Student: The target is a putative type VI secretion protein from Escherichia coli.

Target sequence: MNIVECYMPVFKLISSVRVFPEEYSDYDSTRKNIINTVEEAVRNSEKMSLSDSELDAAFYAVIVMLDEAILCSELPCRKEWRDNLLQIKYFGHSTGGVEFFYKLDKVIESGSQAGWVFLLCLLLGFQR

Starting nanobody, numbered sequentially along the chain: QVQLQESGGGLVQAGGSLRLSCAASGHTLSKYSMGWFRQAPGKEREFVGAISRSGDLTSYADSVKDRFTISRDNAKNTVYLEMNNLKPEDTAVYYCAANSEFIFSGPPEGNYDYWGQGTQVTVSS

All structures and binding effects here are computed, not measured.

Is this binder improved by D to S at position 56 and I to L at position 103?

Tutor: It appears not; predicted binding worsens. The binder's D56, in CDR2, hydrogen-bonds to target S53, though it sits near the like-charged target D56. I103, in CDR3, packs against target V42, E46, L55 and F59. The mutant has no reliable pose, and neither mutation can be blamed alone. The starting design remains our reference, the best so far.

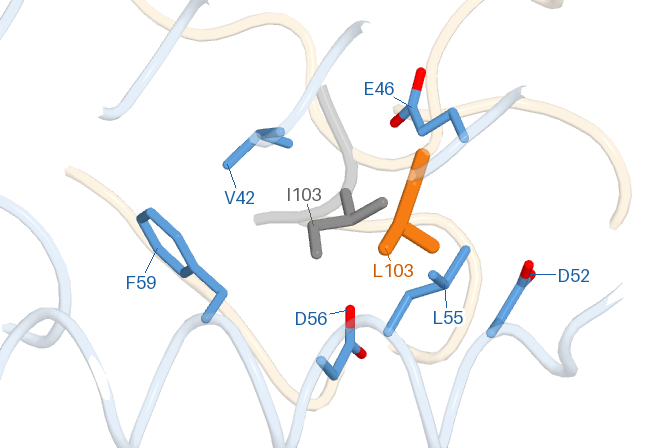
I to L at position 103, with the old side chain gray, the new one orange, and target residues including V42, E46, L55 and F59 blue. Throughout, dashed lines are the polar contacts of just the one model drawn; only those that persist from model to model count as bonds in the text.

Student: Where does the mutant with R to S at position 53 stand relative to the reference?

Tutor: Behind it in predicted binding. R53, in CDR2, forms salt bridges with target E46 and D52. The mutant cannot be placed with confidence, but a short, neutral serine probably leaves those acidic residues without their partner.

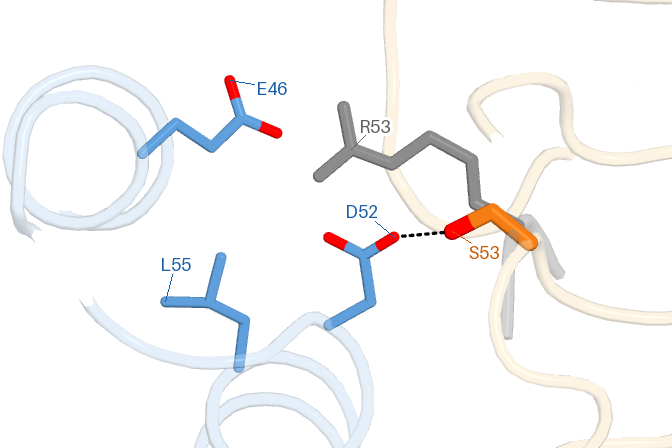
R to S at position 53, beside target E46, D52 and L55.

Student: Will the target be bound less tightly after R to W at position 53 and P to L at position 107?

Tutor: Yes, less tightly, the prediction says. Tryptophan cannot replace arginine's salt bridges, while P107, in CDR3, only grazes target I88, K89 and G92. The lost charge is a plausible cause, but the mutations come together and the new pose is uncertain.

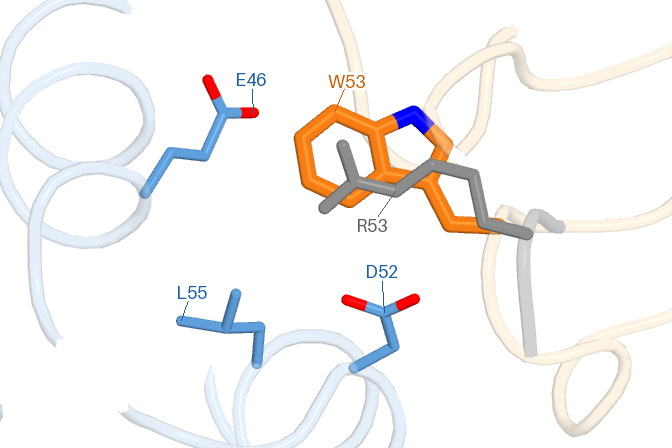
R to W at position 53, near target E46, D52 and L55.

Student: Would S to H at position 54, I to R at position 103 and P to D at position 108 make a stronger or a weaker candidate?

Tutor: Weaker, the prediction suggests. In the reference, S54 of CDR2 rests on target D52 and S53 and hydrogen-bonds to target D56. I103 covers a largely hydrophobic patch, and P108 brushes target K89. With three mutations and no trustworthy pose, the cause stays open.

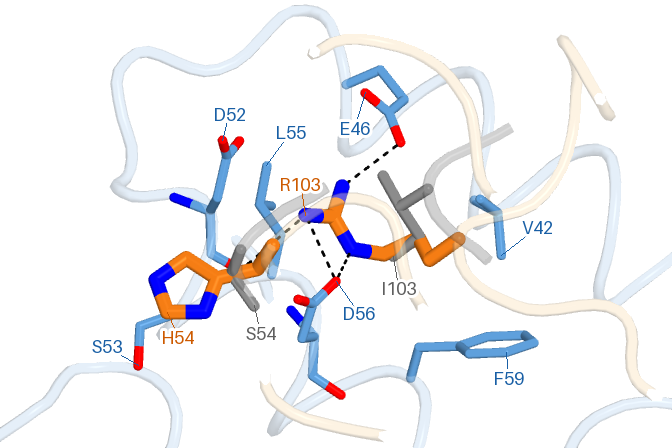
I to R at position 103 and S to H at position 54, among target E46, D52, S53, D56 and F59.

Student: Does S to L at position 54 compromise recognition of the target?

Tutor: Yes, predicted recognition is compromised. Leucine has no hydroxyl to offer target D56, and it brings greasy bulk to a polar spot. That is an inference, since no dependable pose emerges.

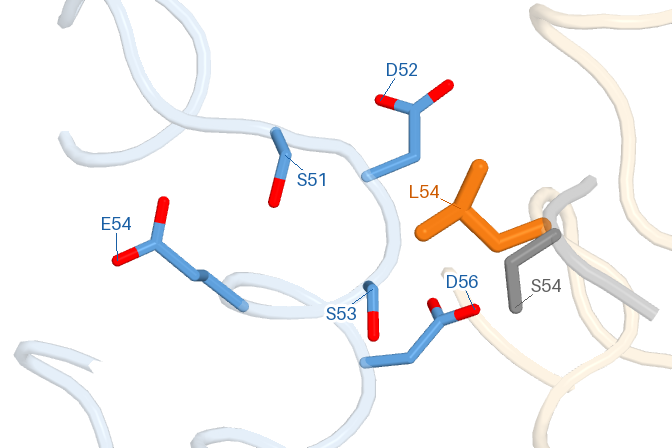
S to L at position 54, facing target D52, S53 and D56.

Student: Classify the effect on binding of E to K at position 101 and P to W at position 107: increased, decreased or unchanged?

Tutor: Increased, as modelled, so this mutant becomes the reference. W107 packs against target K89, which proline only grazed. Position 101, in CDR3, stays at the fringe of target E46, where a positive charge may suit better than a negative one. Either mutation could be responsible. Elsewhere, binder L57 gains packing on target F91, while binder S59 loses its hydrogen bond to that residue's backbone. Binder F102 and F104 lose their packing on target E39 and Y90, respectively.

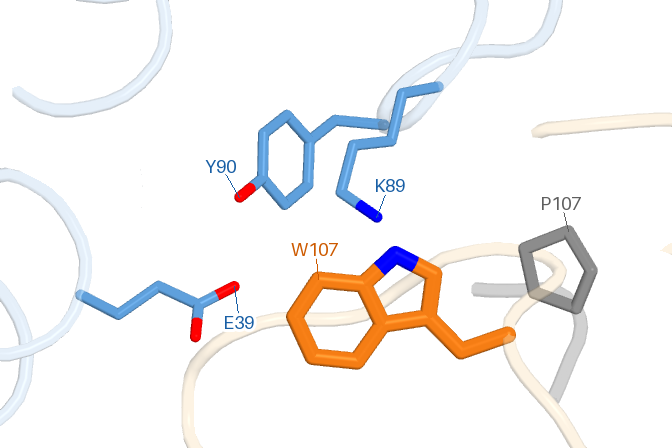
P to W at position 107, with the old binder laid onto the new pose, near target E39, K89 and Y90.

Student: Is this binder improved by F to V at position 102?

Tutor: It appears not; predicted binding is about the same, and the reference keeps F102. This CDR3 ring lies against target V42 and E46, whereas valine scarcely reaches E46. The ring's packing seems to contribute little here.

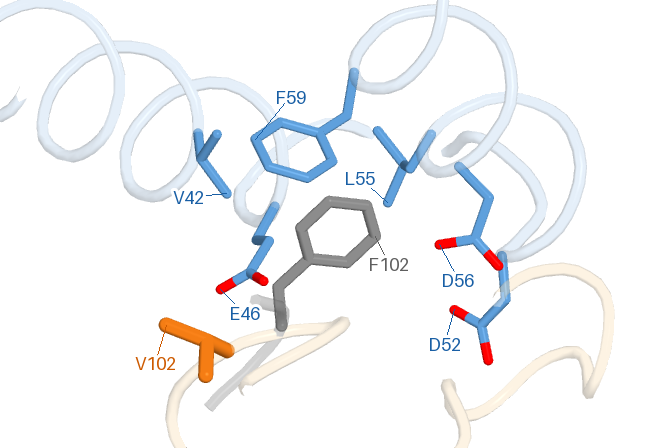
F to V at position 102, with target V42, E46 and F59.

Student: Where does the mutant with T to P at position 58, F to Y at position 102 and I to T at position 103 stand?

Tutor: Far behind the reference in predicted binding, with no reliable pose. T58, in CDR2, only skims target F91 and H93, but proline could distort the backbone. Tyrosine adds a hydroxyl near target V42 and E46, and threonine may weaken the packing I103 now makes on target E39 and V42. Their effects cannot be separated.

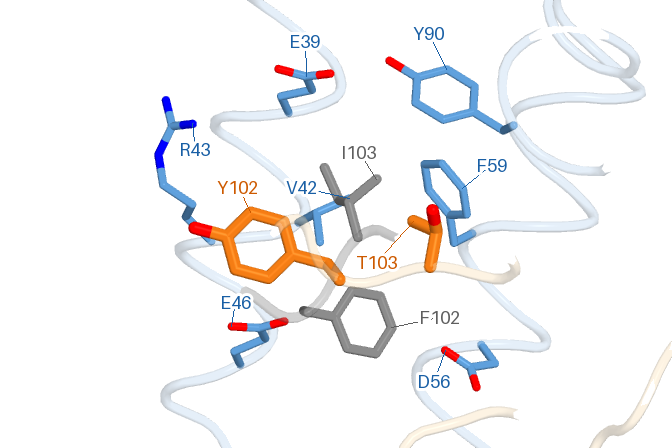
F to Y at position 102 and I to T at position 103, near target E39, V42 and E46.

Student: Will the target be bound less tightly after S to L at position 52?

Tutor: Yes, far less tightly, by the prediction. S52, in CDR2, hydrogen-bonds to target D56. The mutant's placement is uncertain, but leucine cannot make that bond and probably crowds the carboxylate.

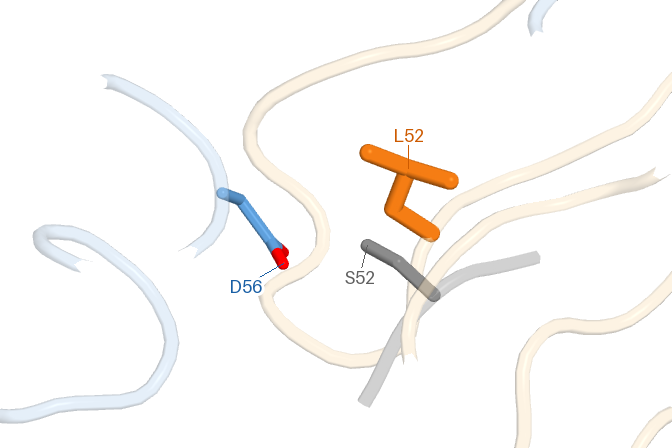
S to L at position 52, beside target D56.

Student: Would F to V at position 102, I to R at position 103 and F to M at position 104 make a stronger or a weaker candidate?

Tutor: Stronger, it seems from the prediction, and all three join the reference. Where isoleucine packed on target E39 and V42, R103 forms salt bridges with target E46, D52 and D56 and lies along L55 and F59. V102 settles against target E39, F59 and Y90, and M104 packs on target F91, which F104 hardly reached. In CDR2, S54 adds a backbone hydrogen bond to target D56, S59 regains its bond to target F91, and R53 lets go of target D52. The close approach of binder D56 to target D56 also disappears.

Arginine looks well suited to this acidic cluster, but no mutant isolates it. It also appeared in the weaker mutant with H54 and D108, so its company seems to matter.

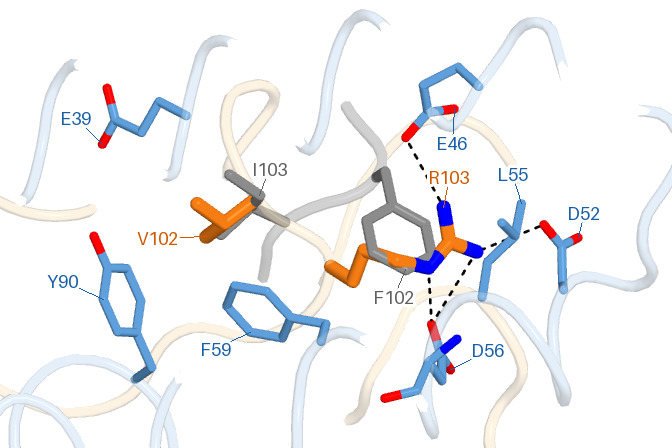
I to R at position 103 and F to V at position 102, among target E46, D52, D56, F59 and Y90.

Student: Do S to Y at position 52 and R to Y at position 53 compromise recognition?

Tutor: Yes, predicted recognition is badly compromised. S52 bonds to target D56, and R53 pairs with target E46. No convincing pose emerges, but two bulky, neutral rings would probably disrupt both interactions.

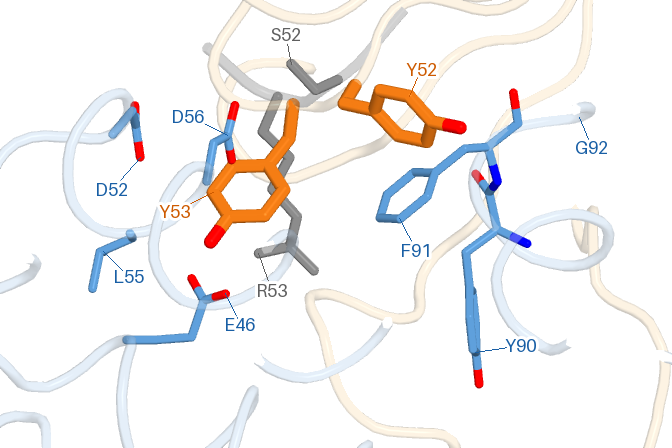
R to Y at position 53 and S to Y at position 52, laid onto the reference pose, near target E46, D52, D56 and F91.

Student: How would you classify the effect of D to G at position 56 and G to Q at position 106?

Tutor: Predicted binding is greatly decreased. Binder D56 hydrogen-bonds to target S53, which a glycine has no side chain to do. G106, in CDR3, bonds backbone to backbone with target K89 and Y90, a close approach that may leave no room for glutamine. The pose is unresolved, and either mutation could be at fault.

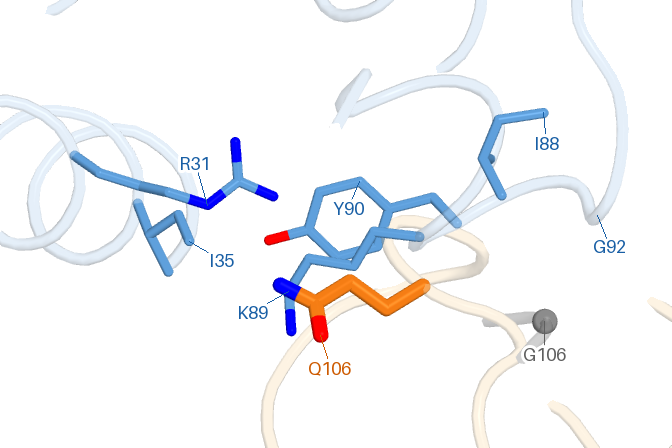
G to Q at position 106, laid onto the reference pose, beside target I88, K89 and Y90.

Student: Is the binder improved by S to Y at position 52, R to Q at position 53 and N to A at position 111?

Tutor: It appears not; predicted binding worsens sharply. The mutant gives up the serine that bonds to target D56, the charge that pairs with target E46, and the CDR3 asparagine that hydrogen-bonds to the side chain and backbone of target K89. It has no credible pose, and each loss may contribute.

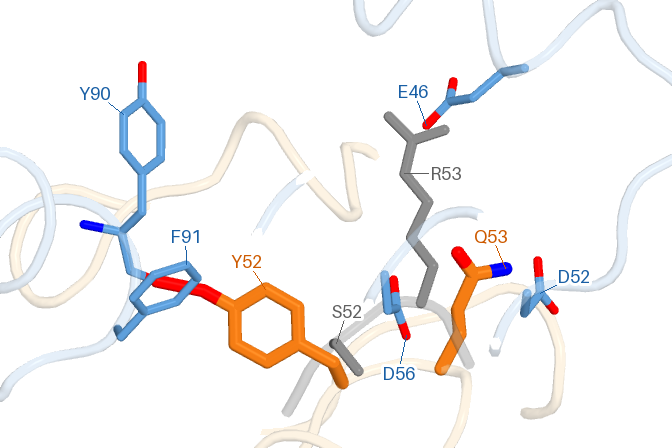
S to Y at position 52 and R to Q at position 53, with target E46, D52 and D56.

Student: Where does R to K at position 53 leave the binder relative to the reference?

Tutor: Ahead in predicted binding, so K53 is carried forward. Lysine keeps the salt bridge with target E46, unlike anything the neutral replacements could offer. Binder R103 gains a hydrogen bond to the backbone of target D52, while binder S59 loses one to target H93 and V102 leaves target E39. The smaller cation may give R103 room to settle, though the contacts do not clearly explain the gain.

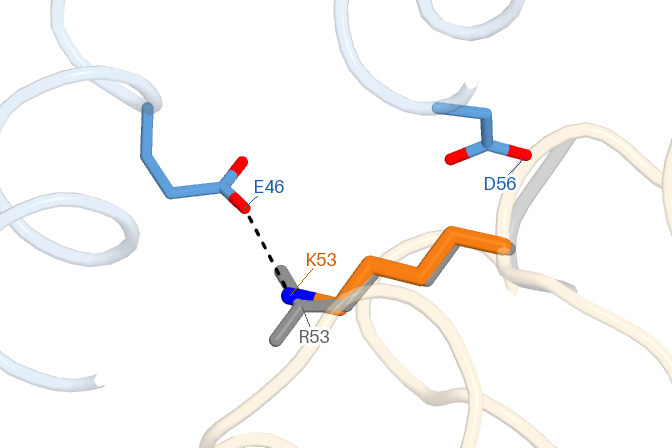
R to K at position 53, near target E46 and D56.

Student: Will the target be bound less tightly after S to Y at position 54, V to I at position 102 and G to A at position 106?

Tutor: Yes, much less tightly, as computed. S54 nestles against target D52, S53 and D56, V102 against target F59 and Y90, and G106 against the target's backbone. Each mutation adds bulk, so crowding is plausible, but there is no secure pose to show where.

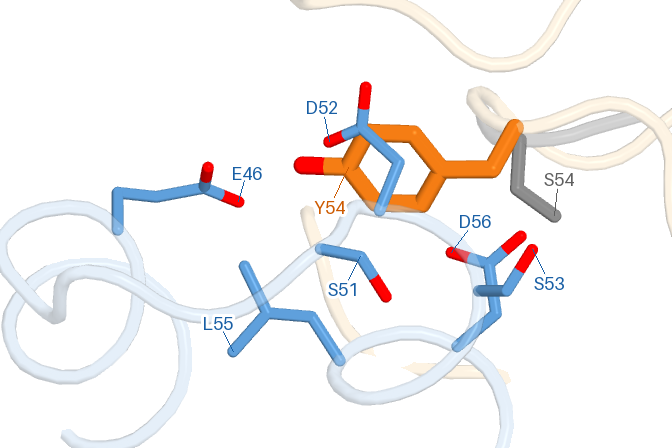
S to Y at position 54, laid onto the reference pose, facing target D52, S53 and D56.

Student: Would W to P at position 107 make a stronger or a weaker candidate?

Tutor: Far stronger, the prediction suggests, and it becomes the reference. W107 was by now resting on target I88, whereas the restored proline rests on target G92. Binder P108 and N111 both gain packing on target K89, although G106 loses its backbone bond to that residue. Proline may shape the loop for a closer fit. The earlier gain with tryptophan could have come from its companion K101, or tryptophan may have suited only the earlier loop.

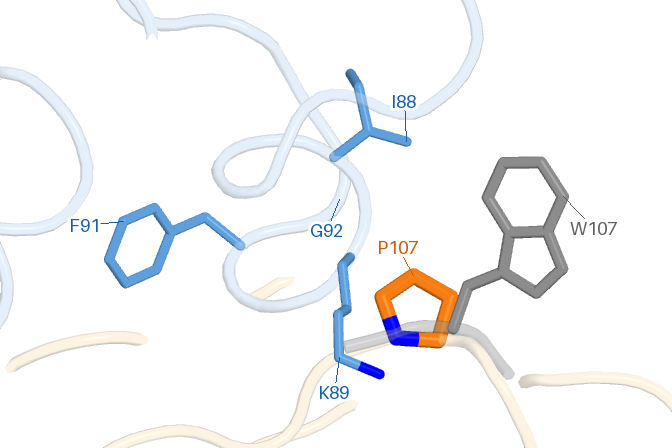
W to P at position 107, among target I88, K89, F91 and G92.

Student: Which design is best overall?

Tutor: That mutant, which has a confidently modelled interface and is predicted to bind far better than the start. It carries R to K at position 53, E to K at position 101, F to V at position 102, I to R at position 103 and F to M at position 104.

Its sequence is: QVQLQESGGGLVQAGGSLRLSCAASGHTLSKYSMGWFRQAPGKEREFVGAISKSGDLTSYADSVKDRFTISRDNAKNTVYLEMNNLKPEDTAVYYCAANSKVRMSGPPEGNYDYWGQGTQVTVSS

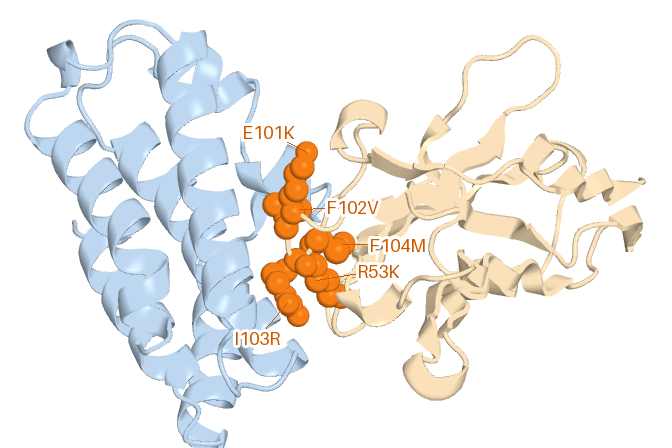
The whole final complex, with the target pale blue, the binder pale orange, and side chains that differ from the start as orange spheres.

Student: What does this target want from a binder?

Tutor: The predictions favor positive charge facing the target's acidic E46, D52 and D56, supplied by lysine at binder position 53 and, alongside V102 and M104, arginine at 103. They also favor small hydrogen-bonding serines at 52 and 54, both directed at target D56.

Beside that polar core, moderately sized hydrophobic side chains cover the target's aromatics: binder V102 on target F59 and Y90, and binder L57 and M104 on target F91. Along target K89 to G92, the favored CDR3 has glycine at 106, prolines at 107 and 108, and asparagine at 111.

The predictions argue against bulk at binder positions 52 and 54, a neutral residue at 53, and tryptophan at 107 in the final loop. Replacing binder D56, T58, G106, P108 or N111 also looks risky, though those mutations appear only in combination with others.